The surface this nanobody covers on 5-carboxymethyl-2-hydroxymuconate isomerase, from Roseobacteraceae, is mostly helical. Two helical stretches and their adjoining loops present small alanine and threonine side chains, a methionine, a proline and several polar or acidic groups. Every structure and every effect on binding described here is computed, and none has been measured.

Target sequence: MPHIVIEHSKGLDQSHDLQALCDTLWQAFAEHRSVSAPDTVRVRTIAATASRIGVAPQTFAAATLLLLPGRDEDTRAELAQMTLDALQTALPDVGSLTVRLDDLNPPYLKRML

Starting nanobody sequence: QVQLQESGGGLVQPGGSLRLSCAASGFTFSNYAMSWVRQAPGEGREWVSYISPSGYLKYYARSVKGRFTIARDNVKNTLYLLMDSLKSDDTAVYYCARMAGLRSGEPVFAHWGQGTQVTVSS

This is the structural model for those sequences.
Amino acid sequence: MPHIVIEHSKGLDQSHDLQALCDTLWQAFAEHRSVSAPDTVRVRTIAATASRIGVAPQTFAAATLLLLPGRDEDTRAELAQMTLDALQTALPDVGSLTVRLDDLNPPYLKRML
Amino acid sequence: QVQLQESGGGLVQPGGSLRLSCAASGFTFSNYAMSWVRQAPGEGREWVSYISPSGYLKYYARSVKGRFTIARDNVKNTLYLLMDSLKSDDTAVYYCARMAGLRSGEPVFAHWGQGTQVTVSS
């Protein structure tokens, strides 16, 4: 049930194709061997209204991967690297790119139409 | 200052194999996604293959999937294309290209090599 949430600098959506980034990430996760239900992959971006990164100000994109527990550390590292690769491909001029993982603690509830 | 230099092209018979290389300099190679793009005589450029900065993600045009393999060596700053089962339709100039992002769901390229000729004929 991966959630991929990308927080980013104000205005990146006007100079970069963030929808293509979301589509790329959705496809990469949907095809990954550790994702058993591809229709449950959820990707979104959120623009910050204000931010400060670094000693000299720079732009950022920060991805949080919310995953159910149970994947081993090698698999978690693969998913993180895949996410960073997608960020770098879509946002090569953004000064700070980061990926962190967090756990979806059970119970996790969903409803799909 | 960004420099991309392709090599390894040549004349080959149908069904043959070639390995293309692209030496990169003037930028941090491991930070960028890379592509191979080809141009046949009298035609526009056709995207062939993509590899992500770490090399984890690889994608291929339908016309070459299963026959071509993209790879990169981030220690040697070199991009590769292994071409197997070559056909006459693969005859083109092959370019190494550094990606500059995505636009309307498609790759954008800011820097190109000079190209290497691949000719497949009997």
């Amino acid at each position: 049930m991966p959630h991929i949430v990308i927080e980013h600098s104000k205005g990146l959506d006007q100079s970069h194709d963030l929808q293509a980034l979301c589509d790329t990430l959705w496809q990469a996760f949907a095809e990954h061997r550790s994702v058993s239900a591809p229709d449950t992959v959820r990707v979104r971006t959120i623009a910050a209204t204000a931010s400060r990164i670094g000693v000299a100000p720079q732009t950022f994109a920060a991805a949080t991967l919310l995953l159910l527990p149970g994947r081993d550390e090698d698999t978690r590292a693969e998913l993180a690297q895949m996410t960073l690769d997608a960020l770098q491909t879509a946002l090569p001029d953004v000064g700070s790119l980061t990926v962190r993982l967090d756990d979806l603690n059970p119970p996790y509830l969903k409803r799909m139409l | 200052q960004v420099q991309l230099q392709e090599s390894g092209g040549g004349l080959v018979q149908p069904g043959g194999s070639l390995r293309l290389s692209c030496a990169a300099s003037g930028f941090t190679f491991s930070n960028y996604a890379m592509s191979w793009v080809r141009q046949a005589p009298g035609e526009g450029r056709e995207w062939v293959s993509y590899i992500s900065p770490s090399g984890y993600l690889k994608y291929y045009a339908r016309s070459v999937k299963g026959r071509f393999t993209i790879a990169r060596d981030n220690v040697k700053n070199t991009l590769y294309l292994l071409m197997d089962s070559l056909k006459s339709d693969d005859t083109a100039v092959y370019y190494c290209a550094r990606m500059a992002g995505l636009r309307s769901g498609e790759p954008v390229f800011a820097h190109w090599g000079q190209g290497t000729q691949v000719t497949v004929s009997s």

Residues are numbered sequentially along each chain, without an antibody numbering scheme, and belong to the binder unless marked as the target's.

All three binding loops take part at the start. CDR1 lies against target Gln88, Thr89 and Pro92, CDR2 gathers around target Asp85, and CDR3 reaches target Asp17, Ala20 and Ala90. Each mutant is made from and compared with the reference, the best design so far.

Problem: Leu102 in CDR3 rests against target Ala20 and Ala90. What does L102F do?

Solution: Predicted affinity rises, and this mutant becomes the reference. Phe102 keeps both alanine contacts and adds target Asp17 and Thr89, while Gly101 gains a backbone-to-backbone hydrogen bond with target Thr89. The small alanines probably leave room for a broad ring, which may also settle the neighbouring backbone against the helix.

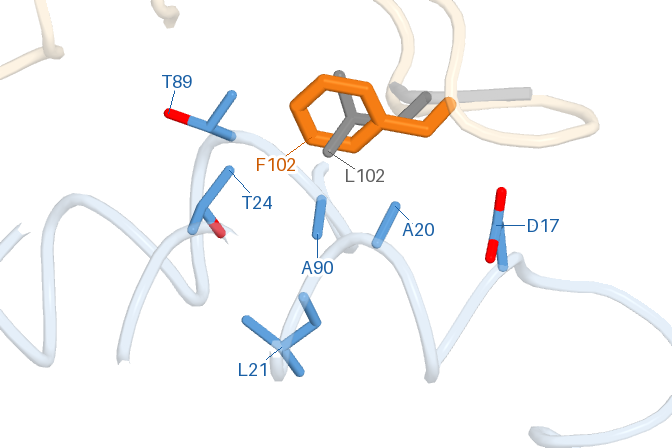
L102F is shown with the old side chain in gray, the new one in orange, and target residues including Asp17, Ala20, Thr89 and Ala90 in blue. Throughout, dashed lines are the polar contacts of just the one model drawn; a bond that most other predictions lack is treated as absent in the text.

Problem: In CDR1, Asn31 makes a backbone hydrogen bond to target Gln88, and Ala33 touches target Thr89. How does N31D + A33S fare?

Solution: It ranks far lower, and the binder cannot be placed reliably on the target. The added charge may be unwelcome near an acidic surface, or serine may spoil a small nonpolar contact. The two effects cannot be separated.

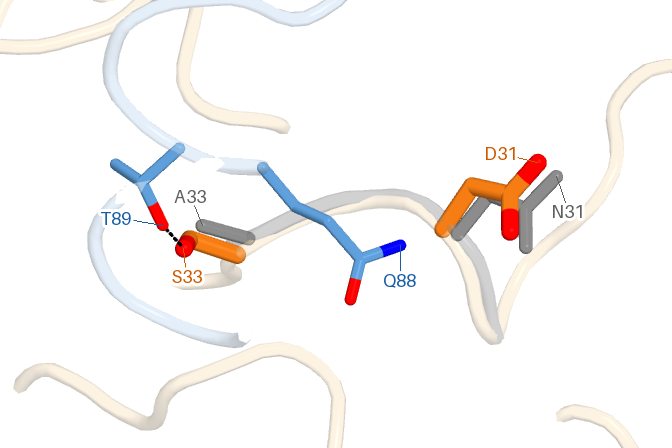
N31D + A33S is shown with target Gln88 and Thr89.

Problem: Gly105 in CDR3 forms a backbone hydrogen bond to target Asp17. What follows from G105L?

Solution: Predicted affinity falls sharply, leaving no trustworthy binding arrangement. The loop may need glycine's small size or backbone freedom to approach the aspartate.

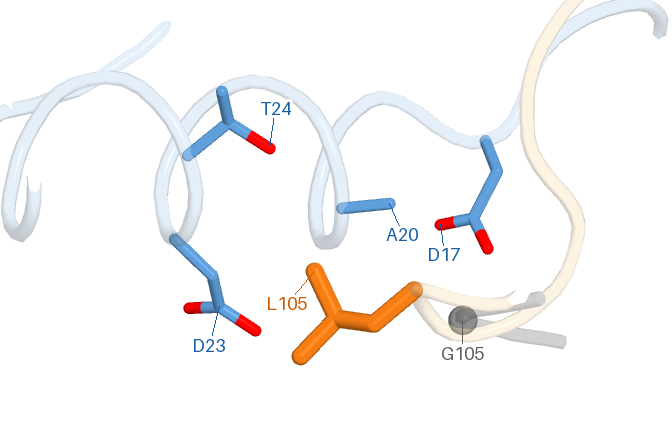
G105L appears beside target Asp17, Ala20, Asp23 and Thr24.

Problem: Tyr32 lies against target Pro92, and the backbone of Gly101 bonds to that of target Thr89. What is the effect of Y32W + G101L?

Solution: The mutant underperforms badly in silico, and its position on the target is uncertain. Both substitutions add bulk at existing contacts, so either could crowd the interface.

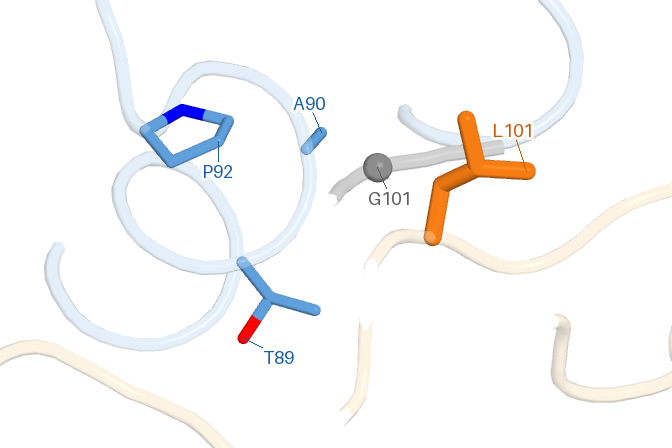
G101L is drawn with target Thr89, Ala90 and Pro92.

Problem: Ala100 in CDR3 only grazes target Thr89 and Pro92. How does A100L compare with the reference?

Solution: It ranks much lower, with no dependable model of the complex. Leucine might disturb the shape of CDR3, but alanine's faint contacts do not explain so large a loss.

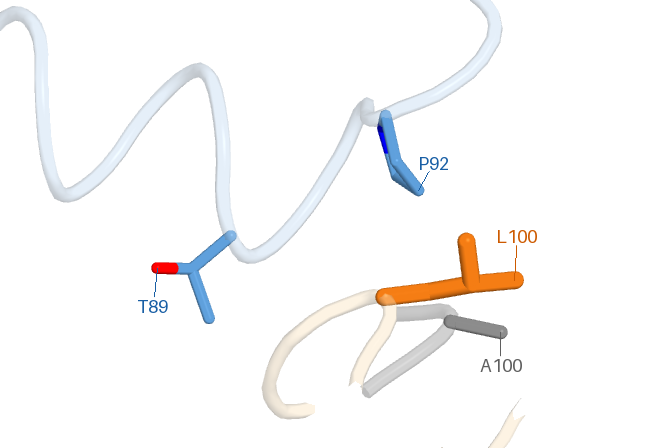
A100L is laid onto the reference pose near target Thr89 and Pro92.

Problem: Pro53 in CDR2 sits against target Asp85 and Gln88, while Phe102 covers target Asp17, Ala20, Thr89 and Ala90. What happens with P53R + F102I?

Solution: Predicted affinity decreases greatly, and no clear binding mode emerges. Losing proline could loosen CDR2, and the branched isoleucine may cover less surface than a flat ring. Either or both may be responsible.

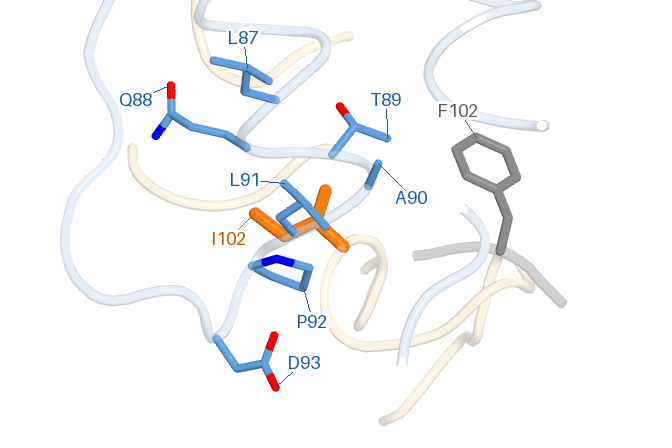
F102I is overlaid on the reference pose, with target residues including Thr89, Ala90 and Pro92.

Problem: Gly101 bonds to the backbone of target Thr89, next to the Phe102 contacts with target Asp17, Ala20, Thr89 and Ala90. Where does G101A + F102E rank?

Solution: It ranks far lower, and its contacts cannot be assigned with confidence. Glutamate would bring negative charge to a largely nonpolar patch beside an aspartate, a plausible penalty, though the added methyl at position 101 could also contribute.

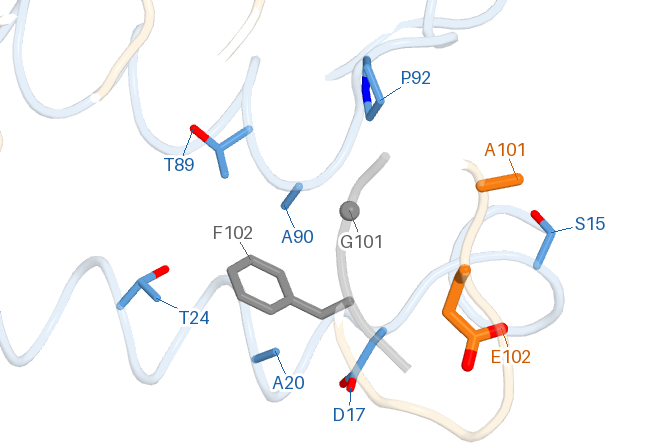
G101A + F102E is laid onto the reference pose near target Asp17, Ala20, Thr89 and Ala90.

Problem: Gly105 meets target Asp17 through a backbone hydrogen bond. What does an aromatic side chain, G105F, do here?

Solution: Predicted affinity falls steeply, and the binder finds no well-defined placement. Phenylalanine fares like leucine, which suggests that the difficulty lies in bulk or the loss of glycine more than in a particular shape.

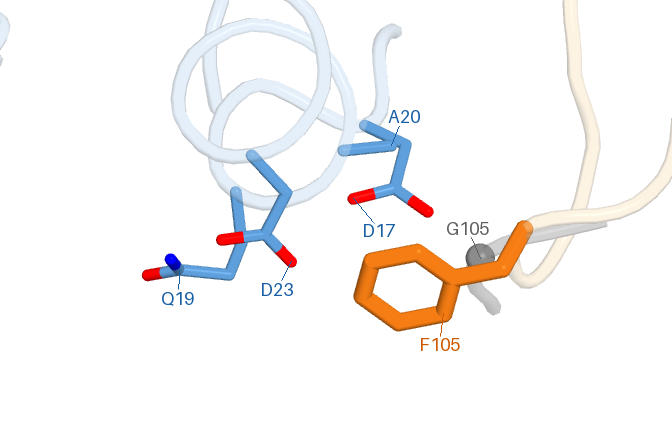
G105F is shown with target Asp17, Gln19, Ala20 and Asp23.

Problem: Gly101 shares a main-chain hydrogen bond with target Thr89. What does G101L do by itself?

Solution: It underperforms by a wide margin in silico, without a reliable bound structure. A side chain here probably obstructs the close approach of the two backbones. This substitution could account for the earlier Y32W + G101L result, leaving the effect of tryptophan unknown.

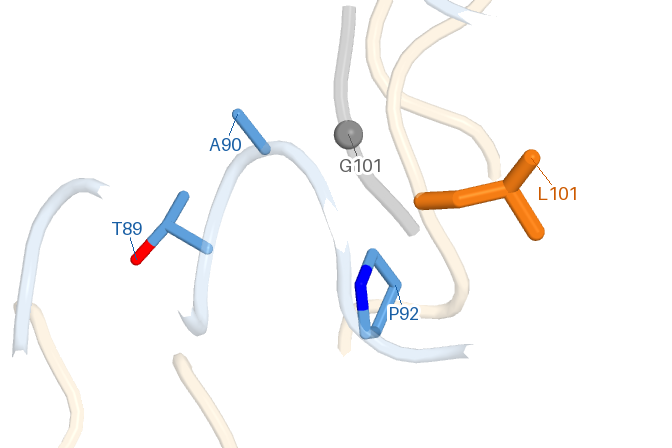
G101L appears with target Thr89, Ala90 and Pro92.

Problem: The ring of Phe102 spans target Asp17, Ala20, Thr89 and Ala90. How does F102G fare?

Solution: Predicted affinity decreases sharply, and the binding geometry becomes uncertain. Glycine removes the side chain bridging the two target stretches and adds flexibility. Together with the gain from leucine to phenylalanine, this points to position 102 as a hydrophobic anchor.

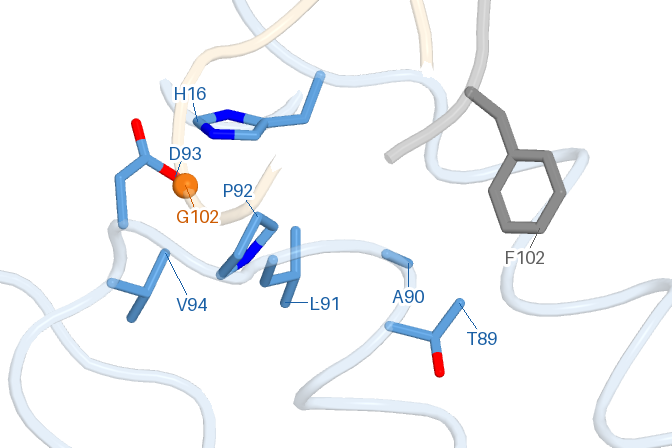
F102G is overlaid on the reference pose, with target residues including Thr89, Ala90, Leu91 and Pro92.

Problem: Gly105 has its backbone hydrogen bond to target Asp17. What comes of adding a methyl group with G105A?

Solution: The mutant ranks lower, though less severely than those with leucine or phenylalanine here. Ala105 keeps the hydrogen bond, so the cost probably comes from mild crowding or a backbone shape better suited to glycine.

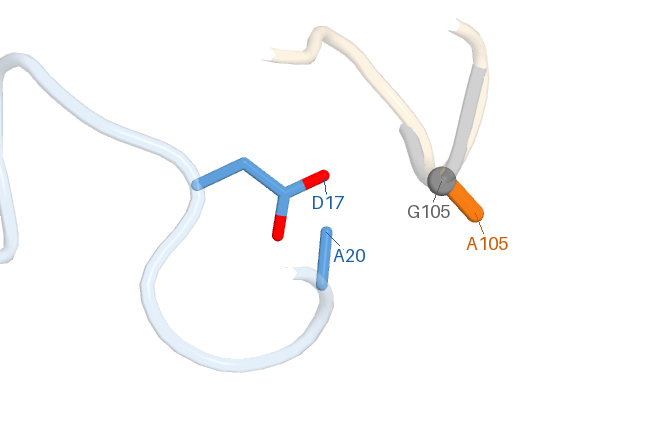
G105A is drawn beside target Asp17 and Ala20.

Problem: Tyr32 leans on target Pro92. What happens when Y32F removes its hydroxyl?

Solution: Predicted affinity is essentially unchanged, and the reference keeps tyrosine. Phe32 still meets the proline, although the backbone hydrogen bond from Asn31 to target Gln88 disappears. The ring seems sufficient for this contact, and the lost bond appears to matter little.

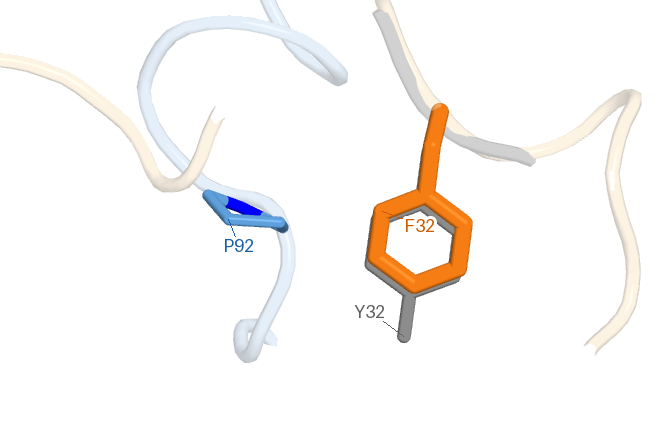
Y32F is shown with target Pro92.

Problem: Pro53 touches target Asp85 and Gln88. How does P53H compare?

Solution: It ranks far lower, with no convincing placement on the target. Proline restricts the backbone and may hold Ser52 and Ser54 in position to bond with target Asp85. Histidine lacks that restraint and needs more room.

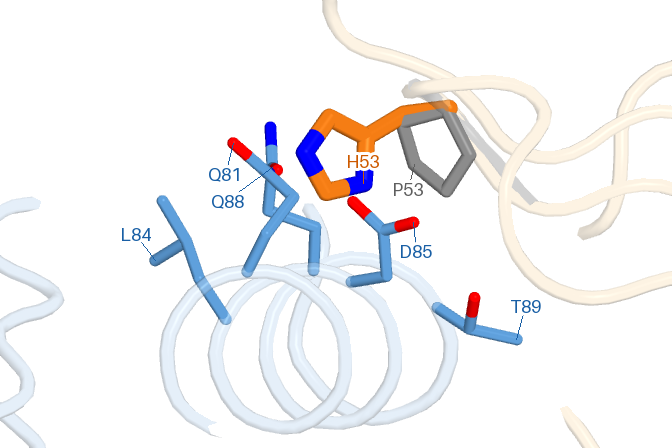
P53H is laid onto the reference pose near target Gln81, Asp85 and Gln88.

Problem: At the same contact between Pro53 and target Asp85 and Gln88, what does P53Y do?

Solution: Predicted affinity falls heavily, and the complex is again poorly defined. Histidine and tyrosine differ in chemistry yet fare alike, consistent with a need for proline's compact, rigid shape.

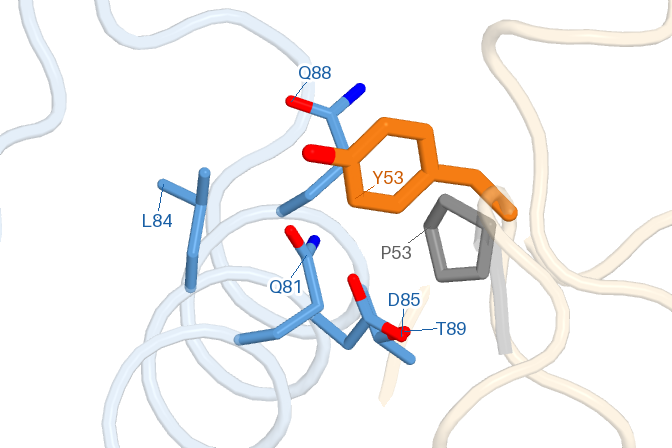
P53Y appears with target Gln81, Leu84, Asp85, Gln88 and Thr89.

Problem: Phe109 in CDR3 has no consistent contact with the target. What is the effect of F109L?

Solution: The mutant outperforms the reference in silico and replaces it, carrying L102F along. Leu109 makes no stable target contact either. Elsewhere, Tyr56 gains a backbone hydrogen bond to target Asp85 and Leu57 reaches target Ala86, while Tyr50 loses its hydrogen bond and packing with target Thr89. The benefit is presumably indirect, perhaps through a shift in how the loops sit.

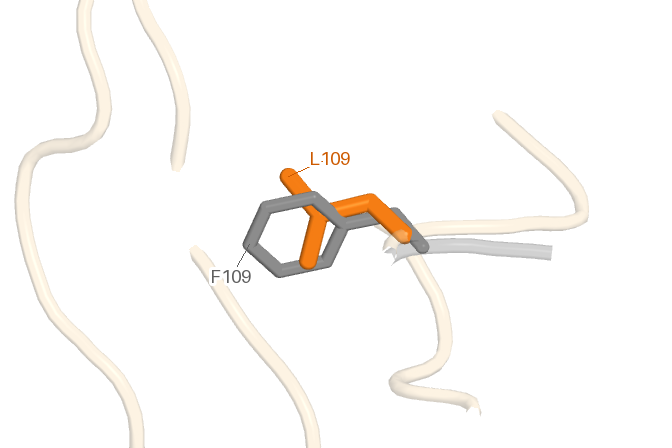
F109L is shown with no target residue near enough to draw.

Problem: Pro53 contacts target Asp85 and Gln88, and Leu57 lies against target Met82 and Ala86. Where does P53E + L57N rank?

Solution: It ranks much lower and yields no dependable interface. Glutamate would replace the rigid proline with an acid beside target Asp85, while asparagine would put a polar amide on a nonpolar patch. Earlier mutants make the proline loss suspect, but the share of each substitution is unknown.

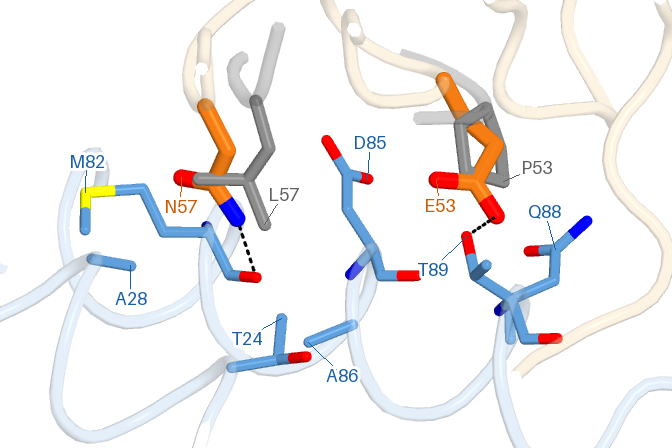
P53E + L57N is drawn with target residues including Met82, Asp85, Ala86 and Gln88.

Problem: Gly55 in CDR2 just brushes target Asp85, and Ser104 in CDR3 makes a backbone hydrogen bond to target Asp17. What does G55S + S104N do?

Solution: Predicted affinity increases, and both substitutions join the reference. Ser55 forms a backbone hydrogen bond to target Asp85, and Asn104 preserves the one to target Asp17. Ser54 gains a hydrogen bond to target Gln81, Leu57 touches target Asp85, and Tyr50 again rests on target Thr89. A closer fit of CDR2 is a plausible cause, although neither substitution is tested alone.

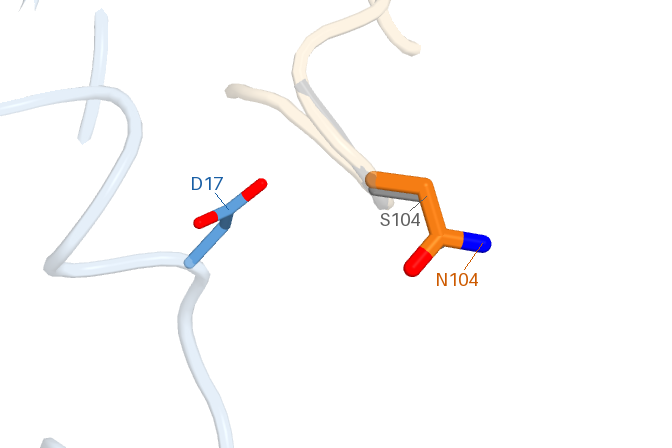
S104N is shown beside target Asp17.

Problem: Ala100 now makes only glancing contact with target Pro92. How does A100F fare?

Solution: It ranks about level with the reference, so alanine stays. Phe100 lies against the proline, but Ser54 loses its hydrogen bond to target Gln81, and the two changes may cancel. Size alone therefore seems not to explain the A100L result, which might reflect leucine's shape or the different reference it is made from.

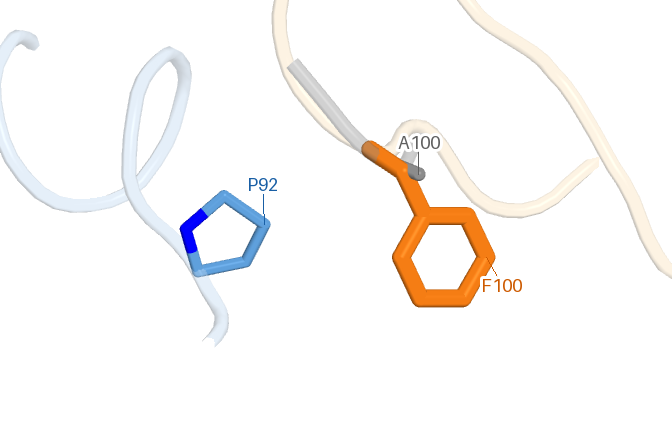
A100F appears with target Pro92.

Problem: Tyr50 rests on target Thr89, and Ser52 both touches and hydrogen-bonds to target Asp85. What follows from Y50N + S52R?

Solution: Predicted affinity decreases markedly, and the binder's orientation is left unresolved. Although arginine can pair with aspartate, it may be too long for a site that serine fills, and asparagine gives up an aromatic contact. Neither can be blamed separately.

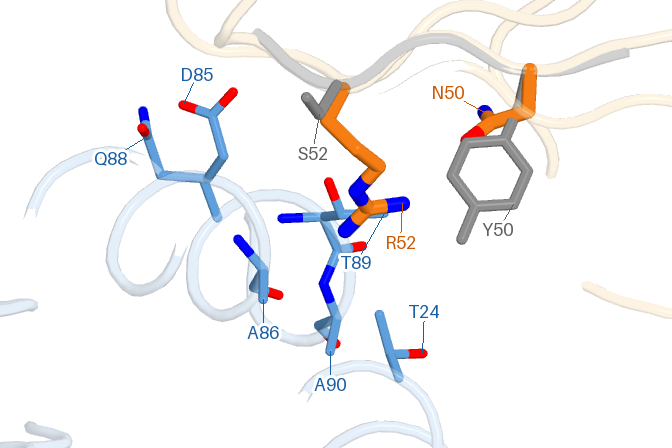
Y50N + S52R is overlaid on the reference pose near target Asp85, Ala86 and Thr89.

The best design overall carries G55S + L102F + S104N + F109L. It ranks far higher than the starting nanobody, and its interface is predicted with confidence.

Final sequence: QVQLQESGGGLVQPGGSLRLSCAASGFTFSNYAMSWVRQAPGEGREWVSYISPSSYLKYYARSVKGRFTIARDNVKNTLYLLMDSLKSDDTAVYYCARMAGFRNGEPVLAHWGQGTQVTVSS

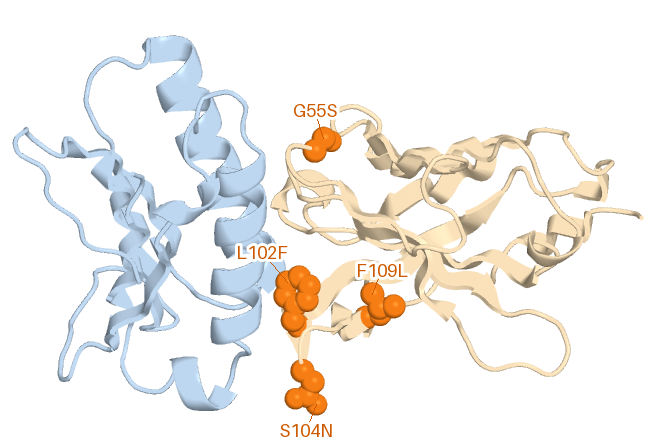
The whole final complex is shown with the target in pale blue, the binder in pale orange and the side chains that differ from the start as orange spheres.

The predictions favor a binder that meets two target aspartates with hydrogen bonds and covers the nearby nonpolar surface. In CDR2, small polar residues at positions 52, 54 and 55 surround target Asp85, proline is preferred at 53, and Tyr56 and Leu57 cover target Met82. In CDR3, an aromatic ring at 102 spans target Ala20, Thr89 and Ala90. Glycine is favored at 101 for the backbone bond to target Thr89, and at 105, which joins Asn104 in backbone bonds to target Asp17.

Around this core, tyrosine or phenylalanine at 32 suits target Pro92, alanine or phenylalanine is tolerated at 100, and leucine is preferred to phenylalanine at 109 despite lacking a steady target contact. The predictions argue against bulk at 101, replacing Gly105 or Pro53, leucine at 100, and stripping the side chain from 102. Every mutant that adds an aspartate, glutamate or arginine also ranks far lower, but each carries a second substitution, so the case against added charge is less certain.